Side-chain requirements of a nanobody against an actinomycete CBM2 domain

A protein surface made largely of beta strands offers little depth in which to bury a side chain. Where exposed tryptophans lie among glutamines and threonines, as at this site on a CBM2 domain-containing protein from Actinomycetes, a binder must cover nonpolar surface while compensating the polar groups from which it displaces water. All structures and effects on binding described here come from calculation, and none has been measured.

The target sequence is: MQPTTPAGACTATLRTTGTWPGGFQAEVTVTAGSAGLSGWTVGWSSSSFTVSQLWSGEVSSSGSGVTVRNAAWNGTLPAGGSTTFGFIGTGTPATPTLSCA

The starting nanobody is: QVQLQESGGGLVQPGGSLRLSCAASGFTDDSYLESWVRQAPGEGREWVSYIIPSAGITYYARSVKGRFTIARDNVKNTLYLLMDSLKSDDTAVYYCARISFSRGSPRSETHWGQGTQVTVSS

Computed backbone of the complex, before any changes:
Amino acid sequence: MQPTTPAGACTATLRTTGTWPGGFQAEVTVTAGSAGLSGWTVGWSSSSFTVSQLWSGEVSSSGSGVTVRNAAWNGTLPAGGSTTFGFIGTGTPATPTLSCA
Amino acid sequence: QVQLQESGGGLVQPGGSLRLSCAASGFTDDSYLESWVRQAPGEGREWVSYIIPSAGITYYARSVKGRFTIARDNVKNTLYLLMDSLKSDDTAVYYCARISFSRGSPRSETHWGQGTQVTVSS
Repeated sequence: MQPTTPAGACTATLRTTGTWPGGFQAEVTVTAGSAGLSGWTVGWSSSSFTVSQLWSGEVSSSGSGVTVRNAAWNGTLPAGGSTTFGFIGTGTPATPTLSCA
Repeated sequence: QVQLQESGGGLVQPGGSLRLSCAASGFTDDSYLESWVRQAPGEGREWVSYIIPSAGITYYARSVKGRFTIARDNVKNTLYLLMDSLKSDDTAVYYCARISFSRGSPRSETHWGQGTQVTVSS
């Protein structure tokens, strides 16, 4: 029995995986929808933290907005497939609303 | 097996200096946070300073900023804390700790050394 695939292009969920004074580590899981993916972009806005280092993705930032595009090796996913990227944030951990496309 | 070994503590007069060392071995992490955390008698643990070399991040607690310097020797895999202008309030056991990060993993692991005593007394 296959797990139910999400209906949209993709979904993204963020988890805080470690904290210390002035910073934290986070993981974002990207899950492909019913059509799979041949590339993905995750976005969010936050006033509580900035991204200091990110791996398994290509980050760009403008103001409070953050955009992360897939790396060269993790953009193609089958329907219901998933991949992750991680980052170190400076500031207060939060779980902003994530866009995925 | 991973290991952190501290050394360099001792008894000093106020205004004196010490250099603490923490030799790390056995780590295979992708990136890390290395830190000095101290605990005075009857107190909770206080983050003194840390470094995240891969991100170019250094942190100092307000109580030590300007007096302490954290540094790392990558050849020796050794973390240092250079402590100047020591005060009686700096008396504590100083621990080396390392938070290990893995690429794409939700888990981080914290490893602790045994601690080294610093006593600042006239």

Residues are numbered sequentially along each chain, not by an antibody scheme. Each trial mutates the parent, meaning the best design so far.

The first trial, F101->Y in CDR3, gives a large predicted loss. The phenylalanine rests against target W20, Q25 and I88, whereas the tyrosine variant cannot be placed reliably. The added hydroxyl may be hard to accommodate on this largely nonpolar patch.

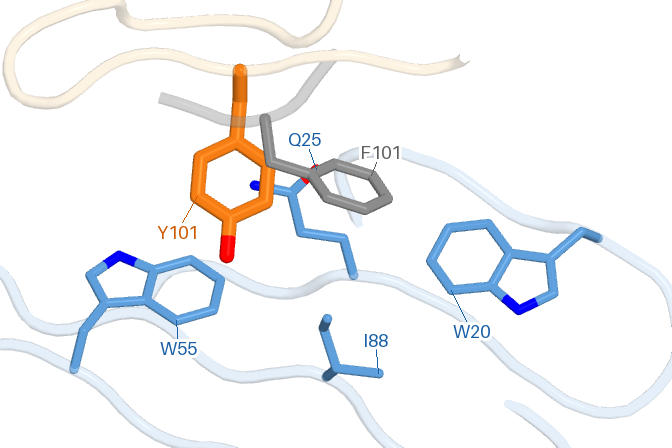
F101->Y is overlaid on the parent's pose near target W20, Q25, W55 and I88, with the old side chain gray, the new one orange and target residues blue. Only one of the repeated predictions is pictured each time, with dashes for its possible hydrogen bonds; only those that persist from model to model count as bonds in the text.

P106->Y, also in CDR3, is predicted to impair binding. The proline lies against target E27, and its replacement leaves no dependable model of the complex. Either the larger ring or the loss of proline's backbone constraint could be responsible.

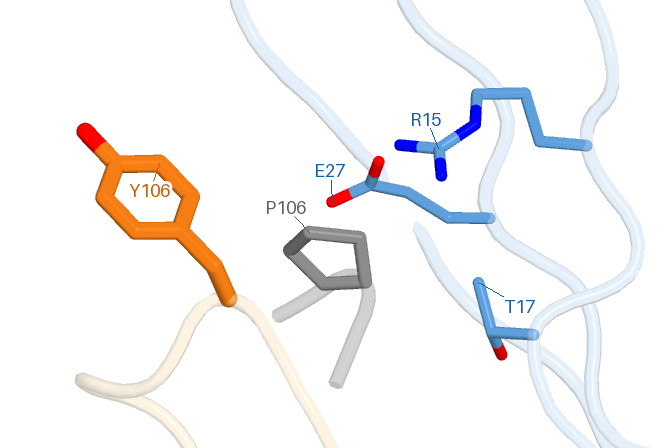
P106->Y is overlaid on the parent's pose near target R15, T17 and E27.

With S31->I in CDR1, the nanobody is more likely to bind, by the model. The serine has no consistent partner, while isoleucine reaches target Q53 and W55, presumably burying more nonpolar surface. This variant becomes the parent.

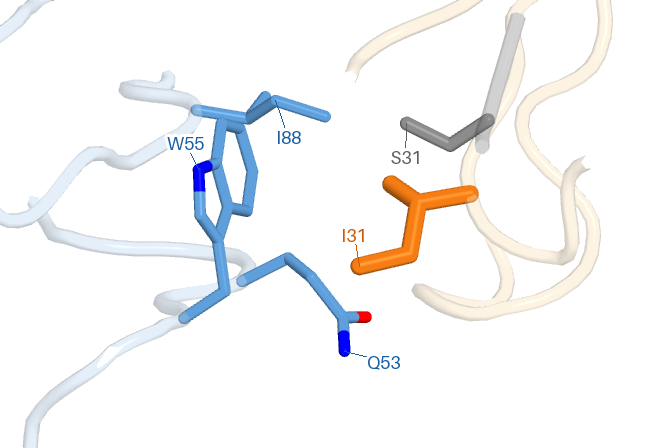
S31->I is shown with target Q53, W55 and I88.

S108->Y in CDR3 comes out behind in the prediction. A hydrogen bond to target Q25 gives way to contact with target T17 and G18, which suggests that the new packing does not repay the lost polar interaction.

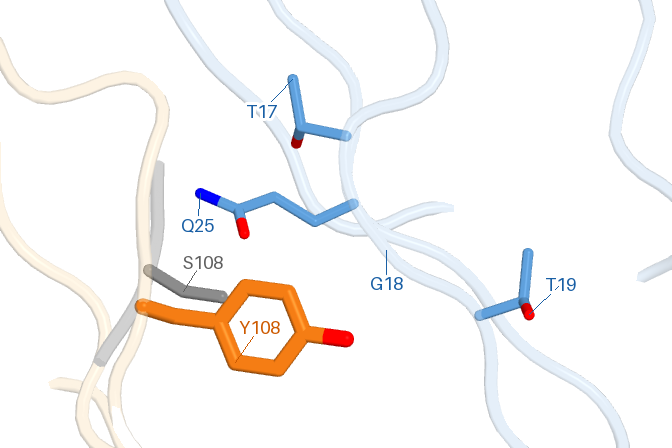
S108->Y is shown with target T17, G18, T19 and Q25.

L33->I in CDR1 makes a far poorer predicted binder. Both isomers touch target W20, but binder I52 and F101 now lose their contacts with that ring, although binder S105 gains a backbone hydrogen bond to target W55. Moving the side chain's branch closer to the backbone seems to disturb the packing shared around the tryptophan.

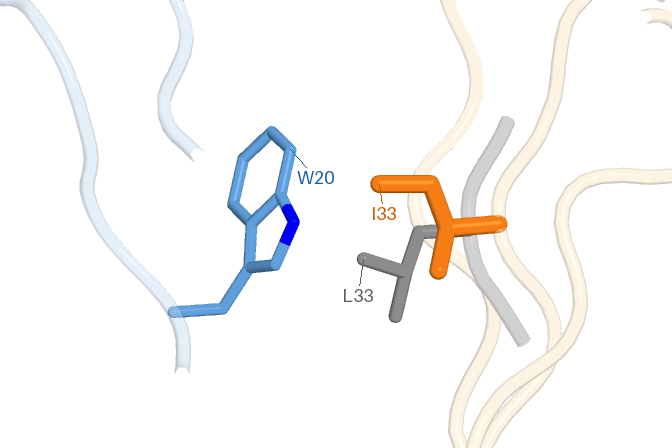
L33->I is shown beside target W20.

A predicted loss follows S54->G in CDR2. Serine hydrogen-bonds to target Q53, which glycine only grazes. Binder A55 picks up contact with that glutamine, but binder I52 loses target W20. The hydroxyl may therefore help to position the loop.

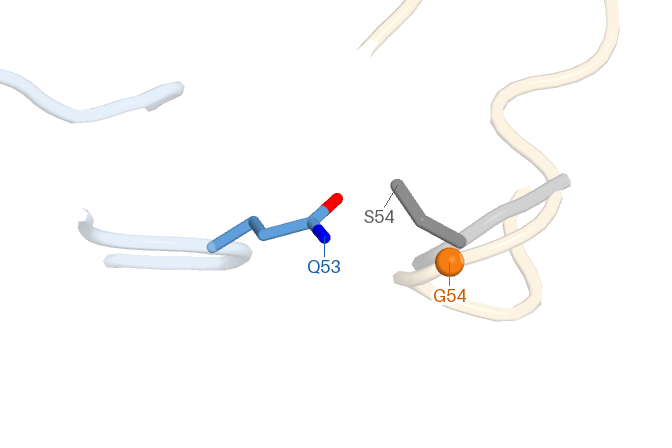
S54->G is shown beside target Q53.

S105->R in CDR3 leaves predicted binding essentially unchanged, and the parent is retained. The serine has no stable contact, and the arginine merely brushes target E27. Opposite charges apparently add little when they meet so loosely.

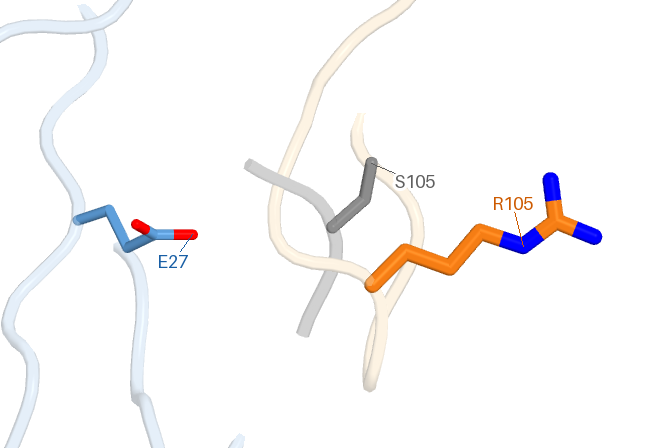
S105->R is shown beside target E27.

S54->L makes the nanobody less likely to bind, by the model. Leucine lies against target Q53, and a backbone hydrogen bond links the two, but the serine hydroxyl is gone and binder I52 again parts from target W20. Added bulk appears to be no substitute for the serine's own bond.

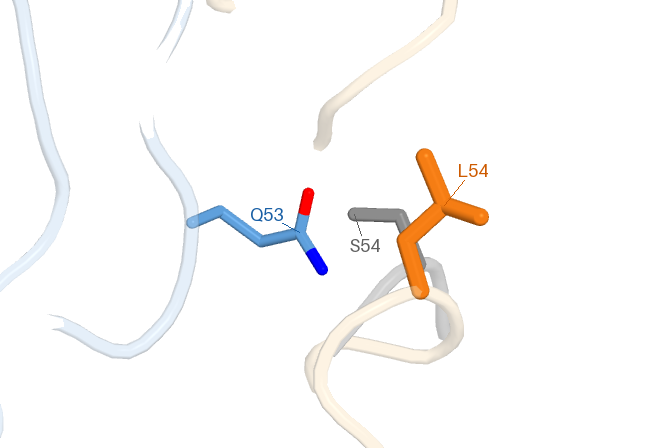
S54->L is shown beside target Q53.

F101->I is predicted to improve binding. In the current parent, the phenylalanine touches target W20, Q25, W55 and I88, and isoleucine keeps all but W20. Meanwhile binder I99 comes into contact with that tryptophan, and binder S108 gains a hydrogen bond to the backbone of target T17. A smaller side chain that remains nonpolar may let CDR3 settle more closely. The mutation joins S31->I in the parent.

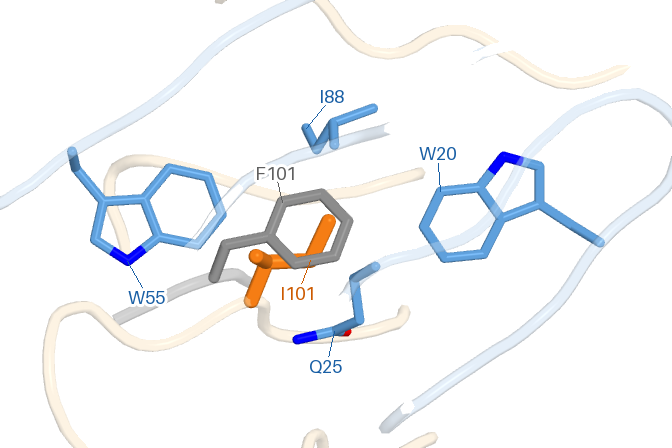
F101->I is shown with target W20, Q25, W55 and I88.

L33->F comes out far behind in the prediction. Leucine sits against target W20, whereas the phenylalanine variant finds no convincing placement. Taken with the isoleucine result, this suggests that the position depends on leucine's shape as well as its hydrophobicity.

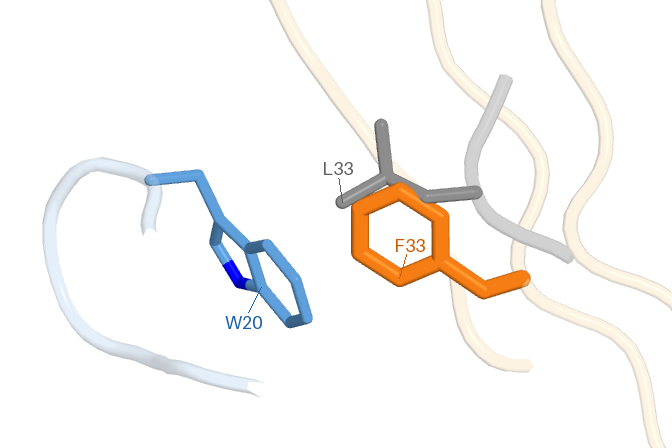
L33->F is shown beside target W20.

T58->I in CDR2 brings a predicted gain. Neither residue makes lasting contact with the target, so the contacts do not explain the result. The mutation is carried forward, making the parent S31->I/T58->I/F101->I.

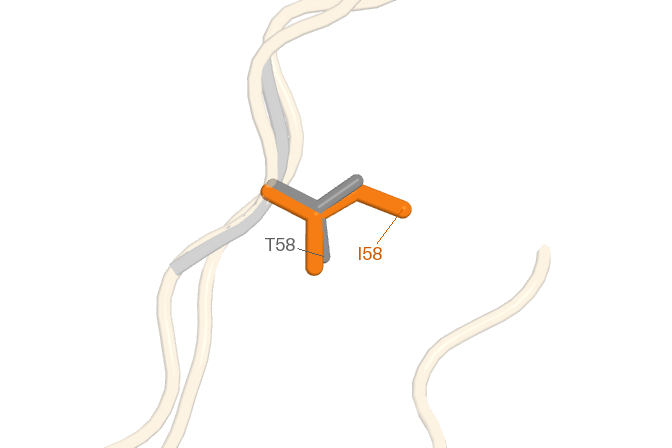
T58->I is shown with no target residue near enough to be drawn.

At the neighbouring CDR2 position, I57->Q is predicted to impair binding severely. Isoleucine only skims target S52, I88 and T90, while glutamine forms a hydrogen bond to T90. However, binder I31 and A55 both lose contact with target Q53. These losses seem to outweigh both the new bond and the removal of a close approach between two positive residues, binder R107 and target R15.

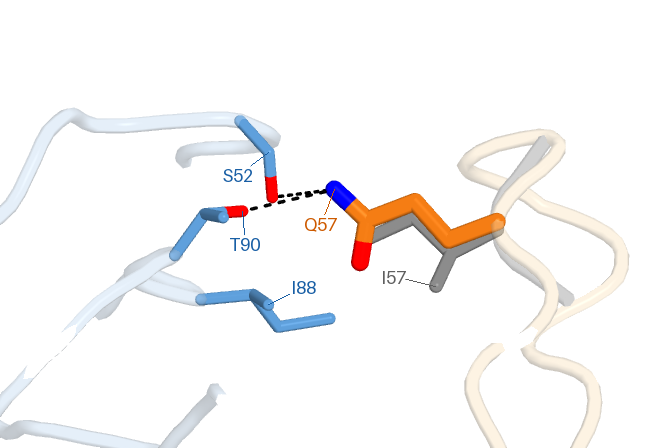
I57->Q is shown with target S52, I88 and T90.

Y50->V in CDR2 yields a much poorer predicted binder. The tyrosine lies against target W20 and P21, and hydrogen-bonds to W20 and to the backbone of P21. Valine has neither its reach nor its hydroxyl, which plausibly explains why the variant has no reliable binding orientation.

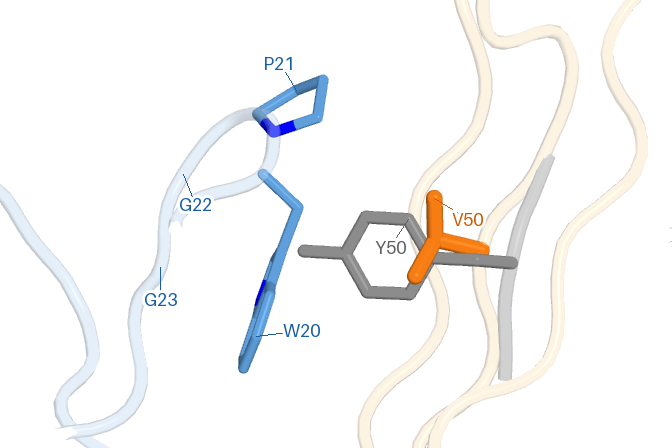
Y50->V is overlaid on the parent's pose near target W20, P21, G22 and G23.

S54->R causes a large predicted loss. The hydrogen bond to target Q53 dwindles to a glancing contact, and the nanobody shifts. Binder Y50 loses its packing against target P21, as do binder I52 against target W20 and binder A55 against target Q53. A long, charged side chain probably cannot fit where serine does.

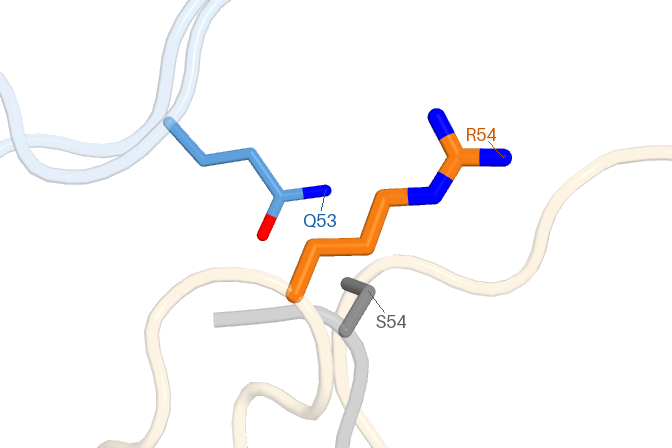
S54->R is shown beside target Q53.

After I101->Q, the nanobody is far less likely to bind, by the model. Isoleucine's packing against target Q25, W55 and I88 is replaced by marginal contact with target W55 and S56, and the binder moves. Its Y32 takes over target Q53 and W55 from its I31, its L33 reaches target I88, and its Y50 no longer rests on target P21. As with tyrosine, a polar group seems ill suited to this position.

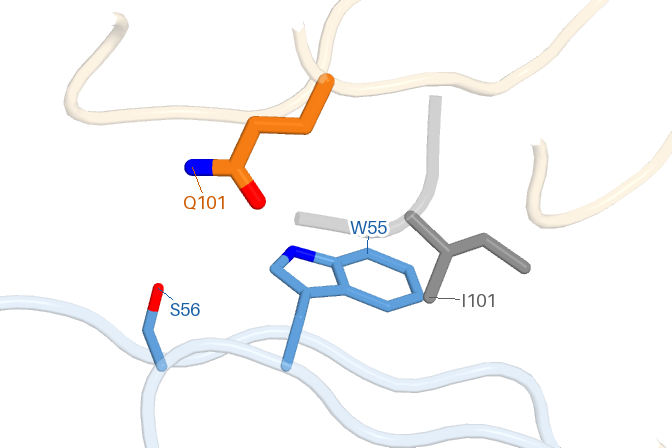
I101->Q is shown near target W55 and S56, with the parent overlaid on the variant's pose.

Y50->F is predicted to impair binding greatly. The variant keeps the ring that covers target W20 and P21 in the parent, yet its placement is uncertain. Since only the hydroxyl is removed, the tyrosine's two hydrogen bonds are probably central to its role, a reading that also fits the valine result.

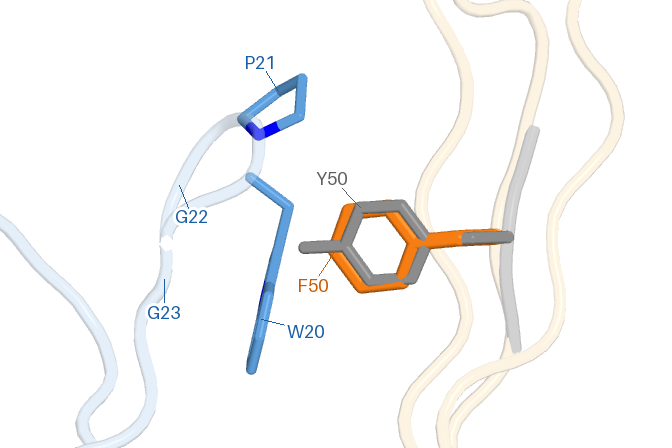
Y50->F is overlaid on the parent's pose near target W20, P21, G22 and G23.

The best design overall is S31->I/T58->I/F101->I, which comes out far ahead of the starting nanobody in the prediction and has a confidently modelled interface.

Its sequence is: QVQLQESGGGLVQPGGSLRLSCAASGFTDDIYLESWVRQAPGEGREWVSYIIPSAGIIYYARSVKGRFTIARDNVKNTLYLLMDSLKSDDTAVYYCARISISRGSPRSETHWGQGTQVTVSS

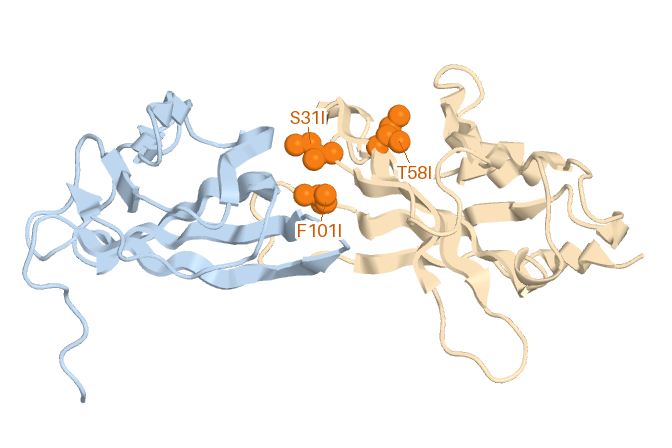
The final complex is shown with the target pale blue, the binder pale orange and the side chains of S31->I/T58->I/F101->I as orange spheres.

The predictions favor a binder that surrounds target W20 and P21 with closely fitted side chains. Binder L33, W47, Y50, I52 and I99 cover the tryptophan, while binder W47, Y50 and Y59 meet the proline. Among the residues tried, position 33 needs leucine and position 50 needs tyrosine with its hydroxyl. Around target W55, compact nonpolar side chains are preferred, with isoleucine at binder positions 31 and 101. Serine is favored at binder positions 54 and 108, where it hydrogen-bonds to target Q53 and Q25 respectively. The model also prefers P106, I57 and I58 in the binder, the last for no evident structural reason.

The same predictions argue against polar groups at binder position 101, altered branching or added bulk at 33, and replacing a hydrogen-bonded serine with a larger residue for the sake of packing. A new contact should be weighed against what its neighbours lose, particularly around target W20 and Q53.